Designing a nanobody against a metal-binding protein from Acetobacteraceae

Target sequence: MPASVTHSASPPTSPPAAAEGPVLHVCTTCRRGGPAMENPPGAQLLDRLQTVLDASPQPITLRPVACLAACDRGCTAAIAMPNRWTWLLGHLGPEKAEDLLAYAKLYAASAKGTVMPSRRPASLSDMILGRVPAAKQEPS

Starting nanobody, numbered sequentially along the chain: QVQLVESGGGLVQPGRSLRLSCAASGYPIRYLAMAWYRQAPGKQRELVASIYTYGTANYADSVKGRFTISRDNGKNTVYLQMNSLKPEDTAVYYCNVRHTEYWGQGTQVTVSS

Computed backbone of the complex, before any changes:
């Protein structure tokens, strides 16, 4: 007898609406080539981003991730937004959190998600590891 | 991936207390800013309290002095102690990793005489 999947509609639980803006994936296990640590540099970067955002809000969603497959170029992150290029970012660290958020504003303001190198914060001059074209947003 | 499960909600009389728990799995909360939000029927969700890795807590004006957020990193759990409850505190309470898409499914708190 085939299983009949009757998914009764739950009342919508209203998770708070996400801020309009990019998603920033942050690798939290990144050690920057250092030894295993209780509080690795990637986790420190995430903490600093949360702190900066509370003090200076902007539209962005953080997404902790365990690995972006570029640990030797850490710390790493990836920034994405519908209809924009997705960029893999490296050579980051907790000290760059404010500049990374400044870059994220420029990224979001760009229709394709491209930011000229001369417009990026200077501390991020070597962060670009690669990019992929925008994934199309599926209609809901 | 972080999973959050709230518990401890219920029906209580005004003036009483409840303690909510938010059990996290999949990632250590010791590195995360955590928050409680609430949403009453027909209203927008509001931030109730937040707690940071360095221990600082912030509260909405409507709950200051009555609610306390705390964390137990060893149990990977965040708490909201709610004292002197009022009917206006009636809502679904949600646990959240600040500035992320990770939310619990919520626990109902109803304060009525």
């Amino acid at each position: 007898m085939p299983a009949s999947v009757t998914h009764s509609a739950s009342p919508p639980t209203s998770p708070p609406a996400a801020a309009e803006g990019p998603v920033l994936h942050v690798c939290t296990t990144c050690r920057r080539g250092g030894p295993a640590m209780e509080n690795p540099p990637g986790a420190q970067l995430l903490d600093r981003l949360q702190t900066v955002l509370d003090a200076s809000p902007q539209p962005i969603t953080l997404r902790p991730v365990a690995c972006l497959a570029a640990c030797d170029r850490g710390c790493t992150a990836a920034i994405a937004m519908p209809n924009r290029w997705t960029w893999l970012l490296g050579h980051l660290g907790p000290e760059k959190a404010e500049d990374l958020l400044a870059y994220a504003k420029l990224y979001a303001a760009s229709a394709k998600g491209t930011v000229m190198p001369s417009r990026r914060p200077a501390s991020l001059s070597d962060m670009i590891l690669g990019r992929v074209p925008a994934a199309k947003q599926e209609p809901s | 991936q972080v999973q959050l499960v709230e518990s401890g909600g219920g029906l209580v009389q005004p003036g009483r207390s409840l303690r909510l728990s938010c059990a996290a799995s999949g990632y250590p909360i010791r590195y995360l800013a955590m928050a409680w939000y609430r949403q009453a029927p027909g209203k927008q969700r509001e931030l109730v309290a937040s707690i940071y890795t360095y221990g600082t807590a912030n509260y909405a004006d409507s709950v200051k002095g009555r609610f306390t957020i705390s964390r137990d990193n060893g149990k990977n759990t965040v708490y909201l102690q709610m004292n002197s409850l009022k009917p206006e505190d009636t809502a679904v309470y949600y646990c959240n990793v600040r500035h992320t898409e990770y939310w619990g499914q919520g626990t109902q708190v109803t304060v009525s005489s």

The structures here are computed, so every effect on binding is a prediction, not a measurement.

What does H99→M do in the nanobody's CDR3? It is predicted to be deleterious. Histidine lies against the target's Q50, L53 and L62, hydrogen-bonds to D54 and pairs its backbone with that of L62. With methionine, the model cannot place the nanobody reliably. A flexible, nonpolar side chain probably cannot replace a polar ring that bridges the target's helix and strand. The starting design remains the incumbent.

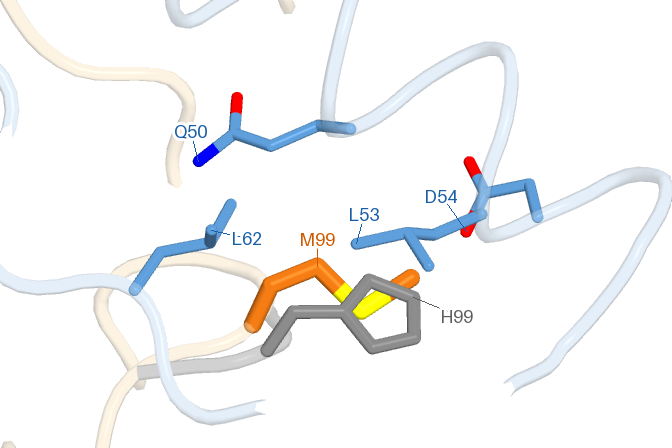
H99→M beside target Q50, L53, D54 and L62, with the old side chain gray, the new one orange and target residues blue. These views use one predicted model apiece and draw its polar contacts as dashes; the discussion ignores those that don't recur across predictions.

How does L32→M in CDR1 fare? Predicted affinity is essentially unchanged. Leucine only grazes the target's L46 and Q50, whereas the longer methionine rests against L46 and P64, and the nanobody's Y27 gains contact with target A66. The added nonpolar contact brings no clear benefit, and L32 stays.

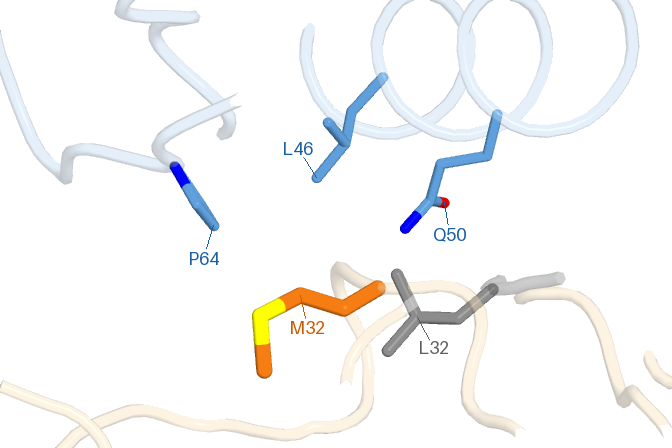
L32→M with target L46, Q50 and P64.

What if V97→Q and H99→M are made together in CDR3? The pair scores far below the incumbent. Valine has only a marginal contact with target Q50, while histidine has its contacts along the helix and strand. After the change, no dependable binding arrangement emerges. Since H99→M alone costs less, the larger, polar glutamine may add harm, though it is never tried by itself. Neither is kept.

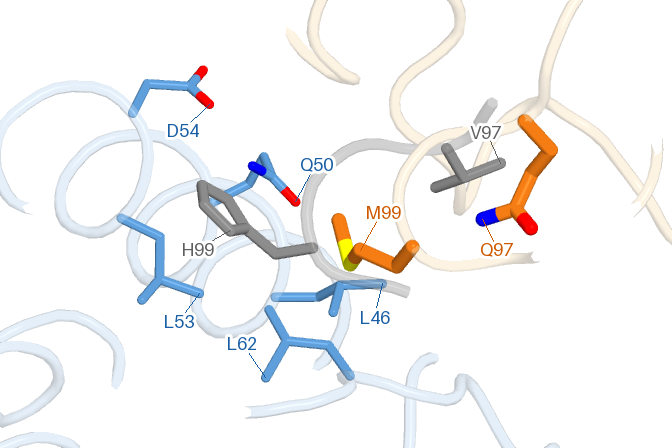
V97→Q and H99→M with target L46, Q50, L53, D54 and L62.

Does E101→W in CDR3 make a difference? The substitution is predicted to be neutral. Glutamate forms a salt bridge with target R63. Tryptophan instead lies against P16, T61 and R63, and the nanobody's framework Y94 reaches target T13. The broad ring may repay the lost charge pairing, but the incumbent stands.

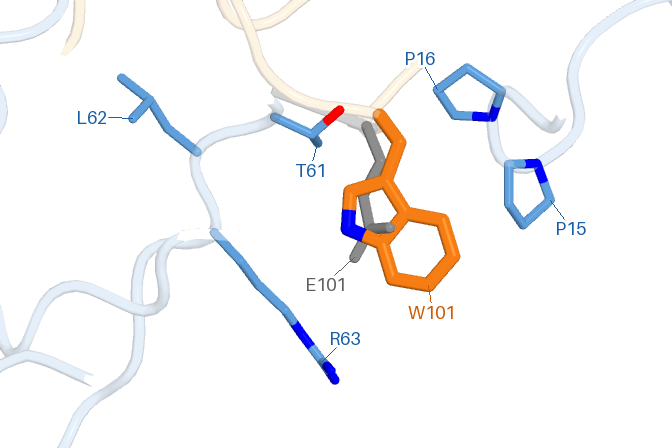
E101→W with target P15, P16, T61, L62 and R63.

What follows from A33→G in CDR1? Predicted affinity increases. Alanine touches target Q50 and hydrogen-bonds to it through the backbone; glycine keeps only the bond. A lost contact does not explain a gain, but removing the methyl group may let the loop settle more comfortably against the helix. This design becomes the incumbent.

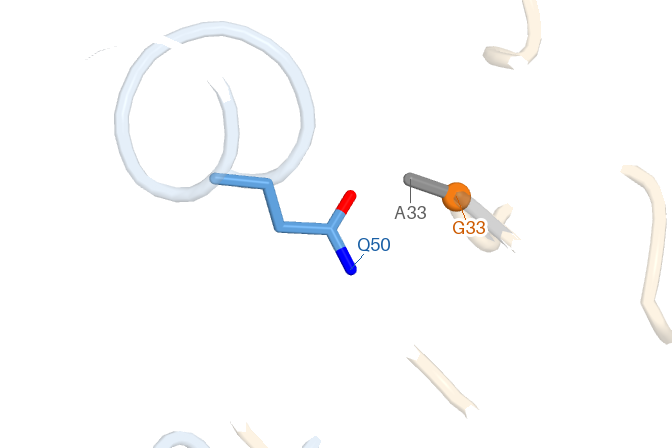
A33→G near target Q50, with the old nanobody laid onto the new pose.

What is the effect of Y31→R in CDR1? It gives a poorer predicted binder. In the incumbent, tyrosine covers the target's T28, T29, P40 and A43, while arginine retains only A43. A slender, charged side chain seems ill suited to this uncharged patch, so Y31 stays.

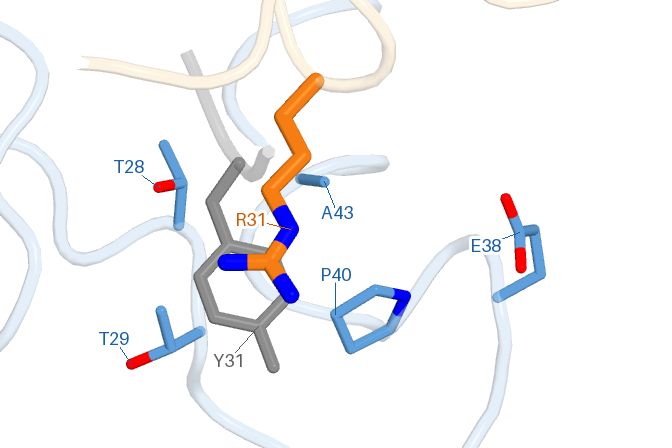
Y31→R with target T28, T29, E38, P40 and A43.

How does T53→S in CDR2 compare? It scores level with the incumbent. Threonine brushes the target's N39 and D47, whereas serine hydrogen-bonds to D47 through both side chain and backbone. The nanobody also moves, and its framework R45 leaves target P16. These changes may cancel, and serine is not adopted.

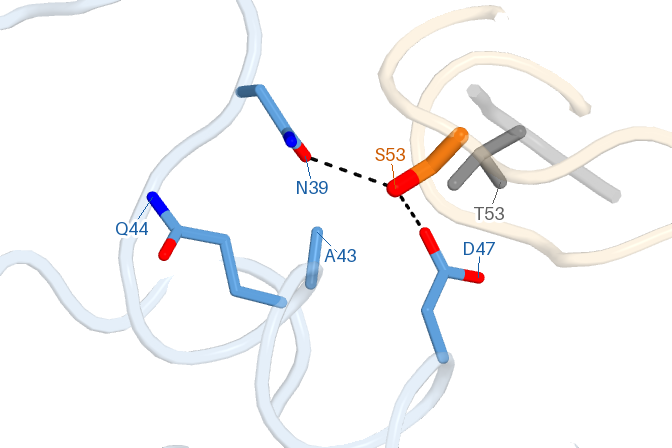
T53→S with target N39, A43, Q44 and D47.

What happens with E101→G in CDR3? The design is less likely to bind, by the model. Glutamate touches target T61 and pairs with R63, but glycine makes no lasting contact. The nanobody repositions, and its Y31, R45 and Y52 lose contact with target A43, P16 and Q50, respectively. Given that tryptophan was tolerated, a side chain reaching the strand probably matters more than its charge. E101 is retained.

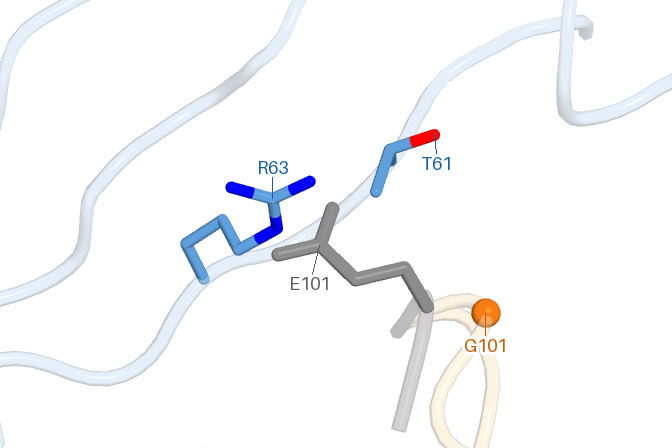
E101→G with target T61 and R63.

Does Y52→L in CDR2 change the picture? Predicted affinity holds about steady. Tyrosine lies along the target's D47 and Q50 and hydrogen-bonds to D54; leucine touches only D47. The nanobody's R45 also parts from target P16, and its Y54 from D47. The tyrosine's extra contacts appear dispensable, but the incumbent is unchanged.

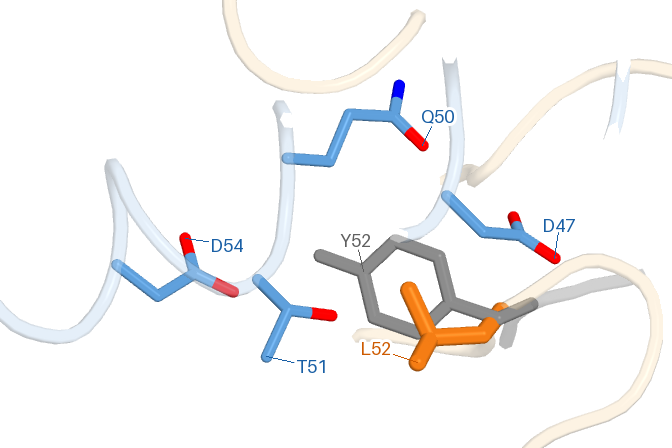
Y52→L with target D47, Q50, T51 and D54.

What about Y52→L together with T53→N in CDR2? The combination scores above the incumbent. Leucine again keeps only the contact with target D47. Where threonine skimmed the surface, asparagine hydrogen-bonds to the backbone of target A43, sits against D47 and bonds to it through its own backbone. The nanobody's H99 gains contact with target D54 while losing a hydrogen bond to the Q50 backbone.

Because Y52→L alone was neutral, the gain points to asparagine, at least alongside leucine. Its amide may reach a partner that threonine and serine are too short for. Both substitutions are carried forward.

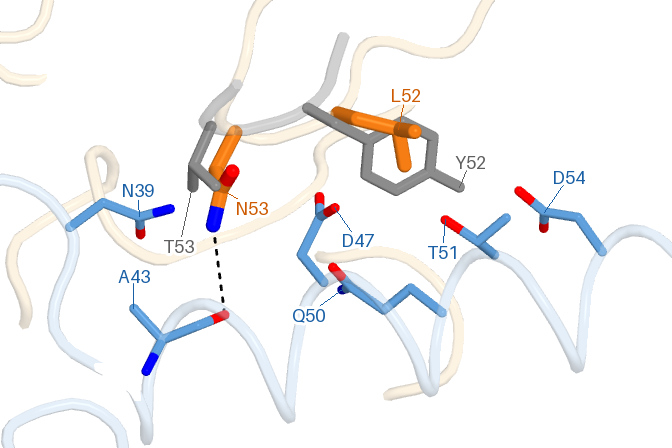
Y52→L and T53→N with target N39, A43, D47, Q50, T51 and D54.

Where does Y31→F in CDR1 leave the design? It is an equally good predicted binder. Phenylalanine covers the same target residues as tyrosine: T28, T29, P40 and A43. Taken with the arginine result, this suggests that the ring does the work and the hydroxyl adds little. The incumbent keeps Y31.

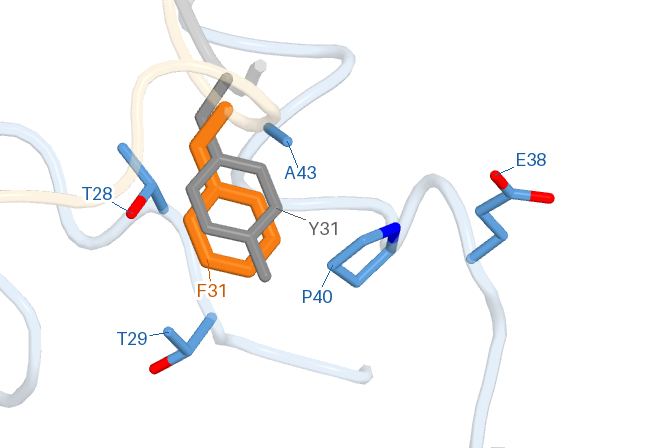
Y31→F with target T28, T29, E38, P40 and A43.

What comes of L52→R in CDR2? It is predicted to be beneficial. Leucine merely rests against target D47, whereas arginine forms a salt bridge with it. The nanobody's Y54 gains contact with target E38, although N53 gives up its interactions with A43 and D47. Matching the aspartate's negative charge, which neither tyrosine nor leucine can do, probably outweighs that loss. The incumbent now carries R52.

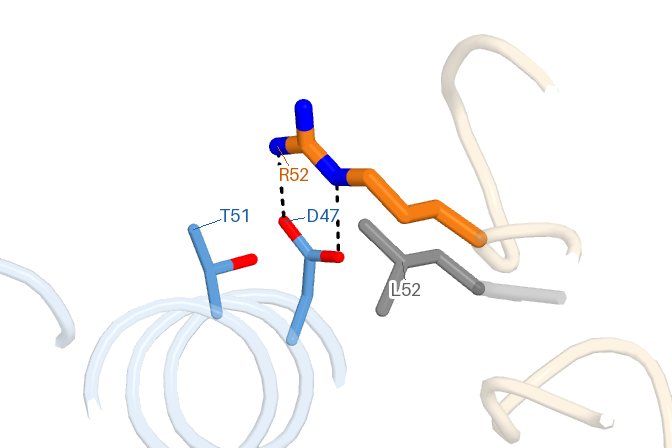
L52→R with target D47 and T51.

Does R30→H in CDR1 matter? The model finds binding about as likely as before. Neither arginine nor histidine engages the target consistently, which fits a position with little role at the interface. R30 stays.

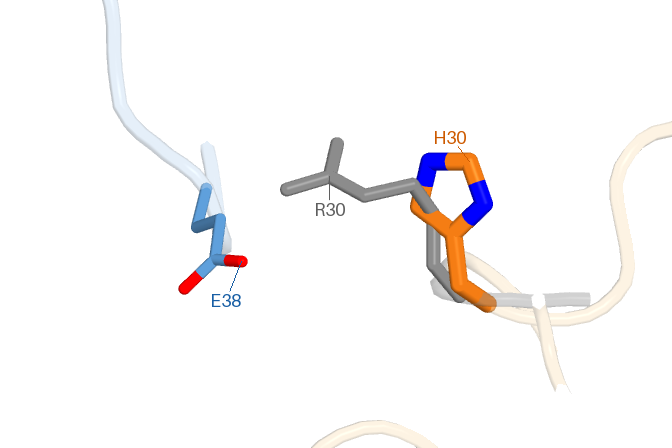
R30→H near target E38.

How do Y27→W in CDR1 and E101→D in CDR3 fare together? Predicted affinity decreases. Tyrosine lies over the target's P64, V65 and A66 and hydrogen-bonds to T28 and the backbones of V65 and A66. Tryptophan covers the same stretch without those bonds. Aspartate, though shorter than glutamate, preserves the contact with target T61 and the salt bridge with R63. The missing hydrogen bonds are a plausible cause, but this round cannot separate the substitutions, and both are dropped.

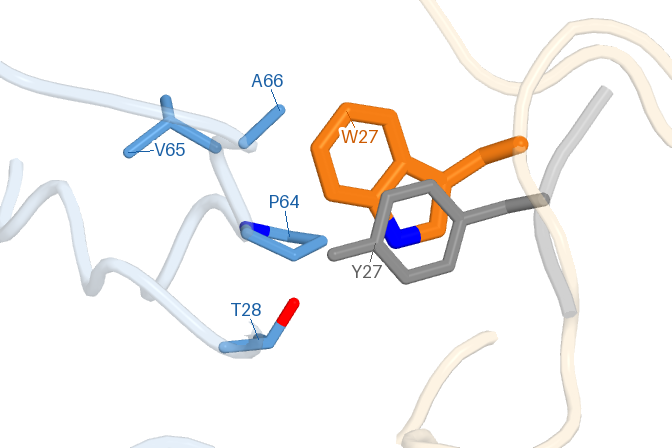
Y27→W with target T28, P64, V65 and A66.

What results from Y27→R and G33→R in CDR1? The design is a much poorer predicted binder. R27 keeps tyrosine's hydrogen bond to target T28 and its contact with P64 and V65, but loses A66 and bonds to the backbone of P64 instead of V65. R33 replaces glycine's backbone bond to target Q50 with side-chain contact, salt bridges to D47 and D54, and hydrogen bonds to T51 and the D47 backbone. Elsewhere, the nanobody's R45 and T100 gain target P12 and P64, while its Y31 and R98 lose side-chain contact with T29 and Q50.

So many new interactions do not explain the decline. Crowding at position 33 or loss of the ring at 27 could contribute, but neither is isolated. The incumbent stands.

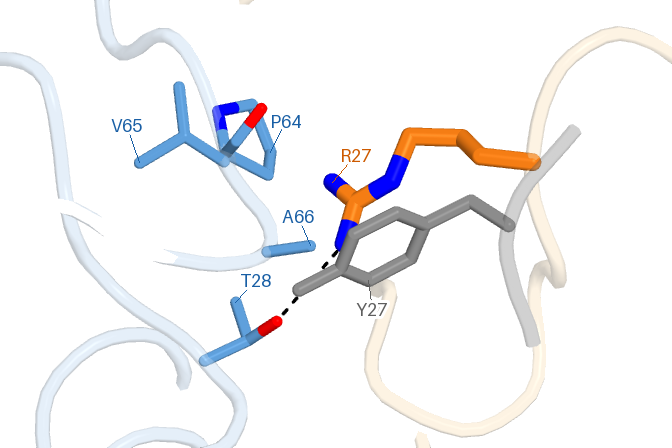
Y27→R with target T28, P64, V65 and A66.

The best design overall carries A33→G, Y52→R and T53→N, and scores far above the start in predicted binding, with a confidently modeled interface.

Final sequence: QVQLVESGGGLVQPGRSLRLSCAASGYPIRYLGMAWYRQAPGKQRELVASIRNYGTANYADSVKGRFTISRDNGKNTVYLQMNSLKPEDTAVYYCNVRHTEYWGQGTQVTVSS

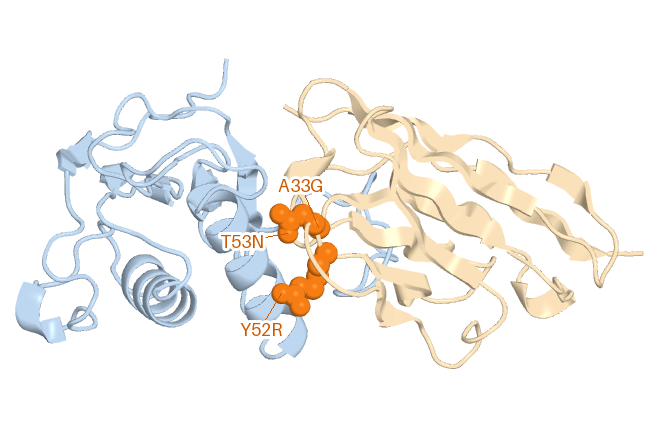
The final complex, with the target pale blue, the nanobody pale orange and side chains that differ from the start as orange spheres.

The predictions favor a nanobody that grips both the target's helix around D47, Q50 and D54 and the neighboring strand from T61 to V65. In CDR3, H99 bridges the two, R98 pairs with target D54, and position 101 needs a side chain that reaches T61 and R63, with glutamate or tryptophan both serving. In CDR1, the model prefers glycine at 33, an aromatic ring at 31, and tyrosine at 27, although that position is only changed in pairs. In CDR2, it favors arginine at 52 opposite target D47, and asparagine at 53, which ends up hydrogen-bonded to target N39.

The substitutions to avoid, by these predictions, are methionine at 99, arginine at 31 and glycine at 101, along with the pairings of W27 with D101 and R27 with R33. Extra contacts alone are no guarantee of higher predicted affinity.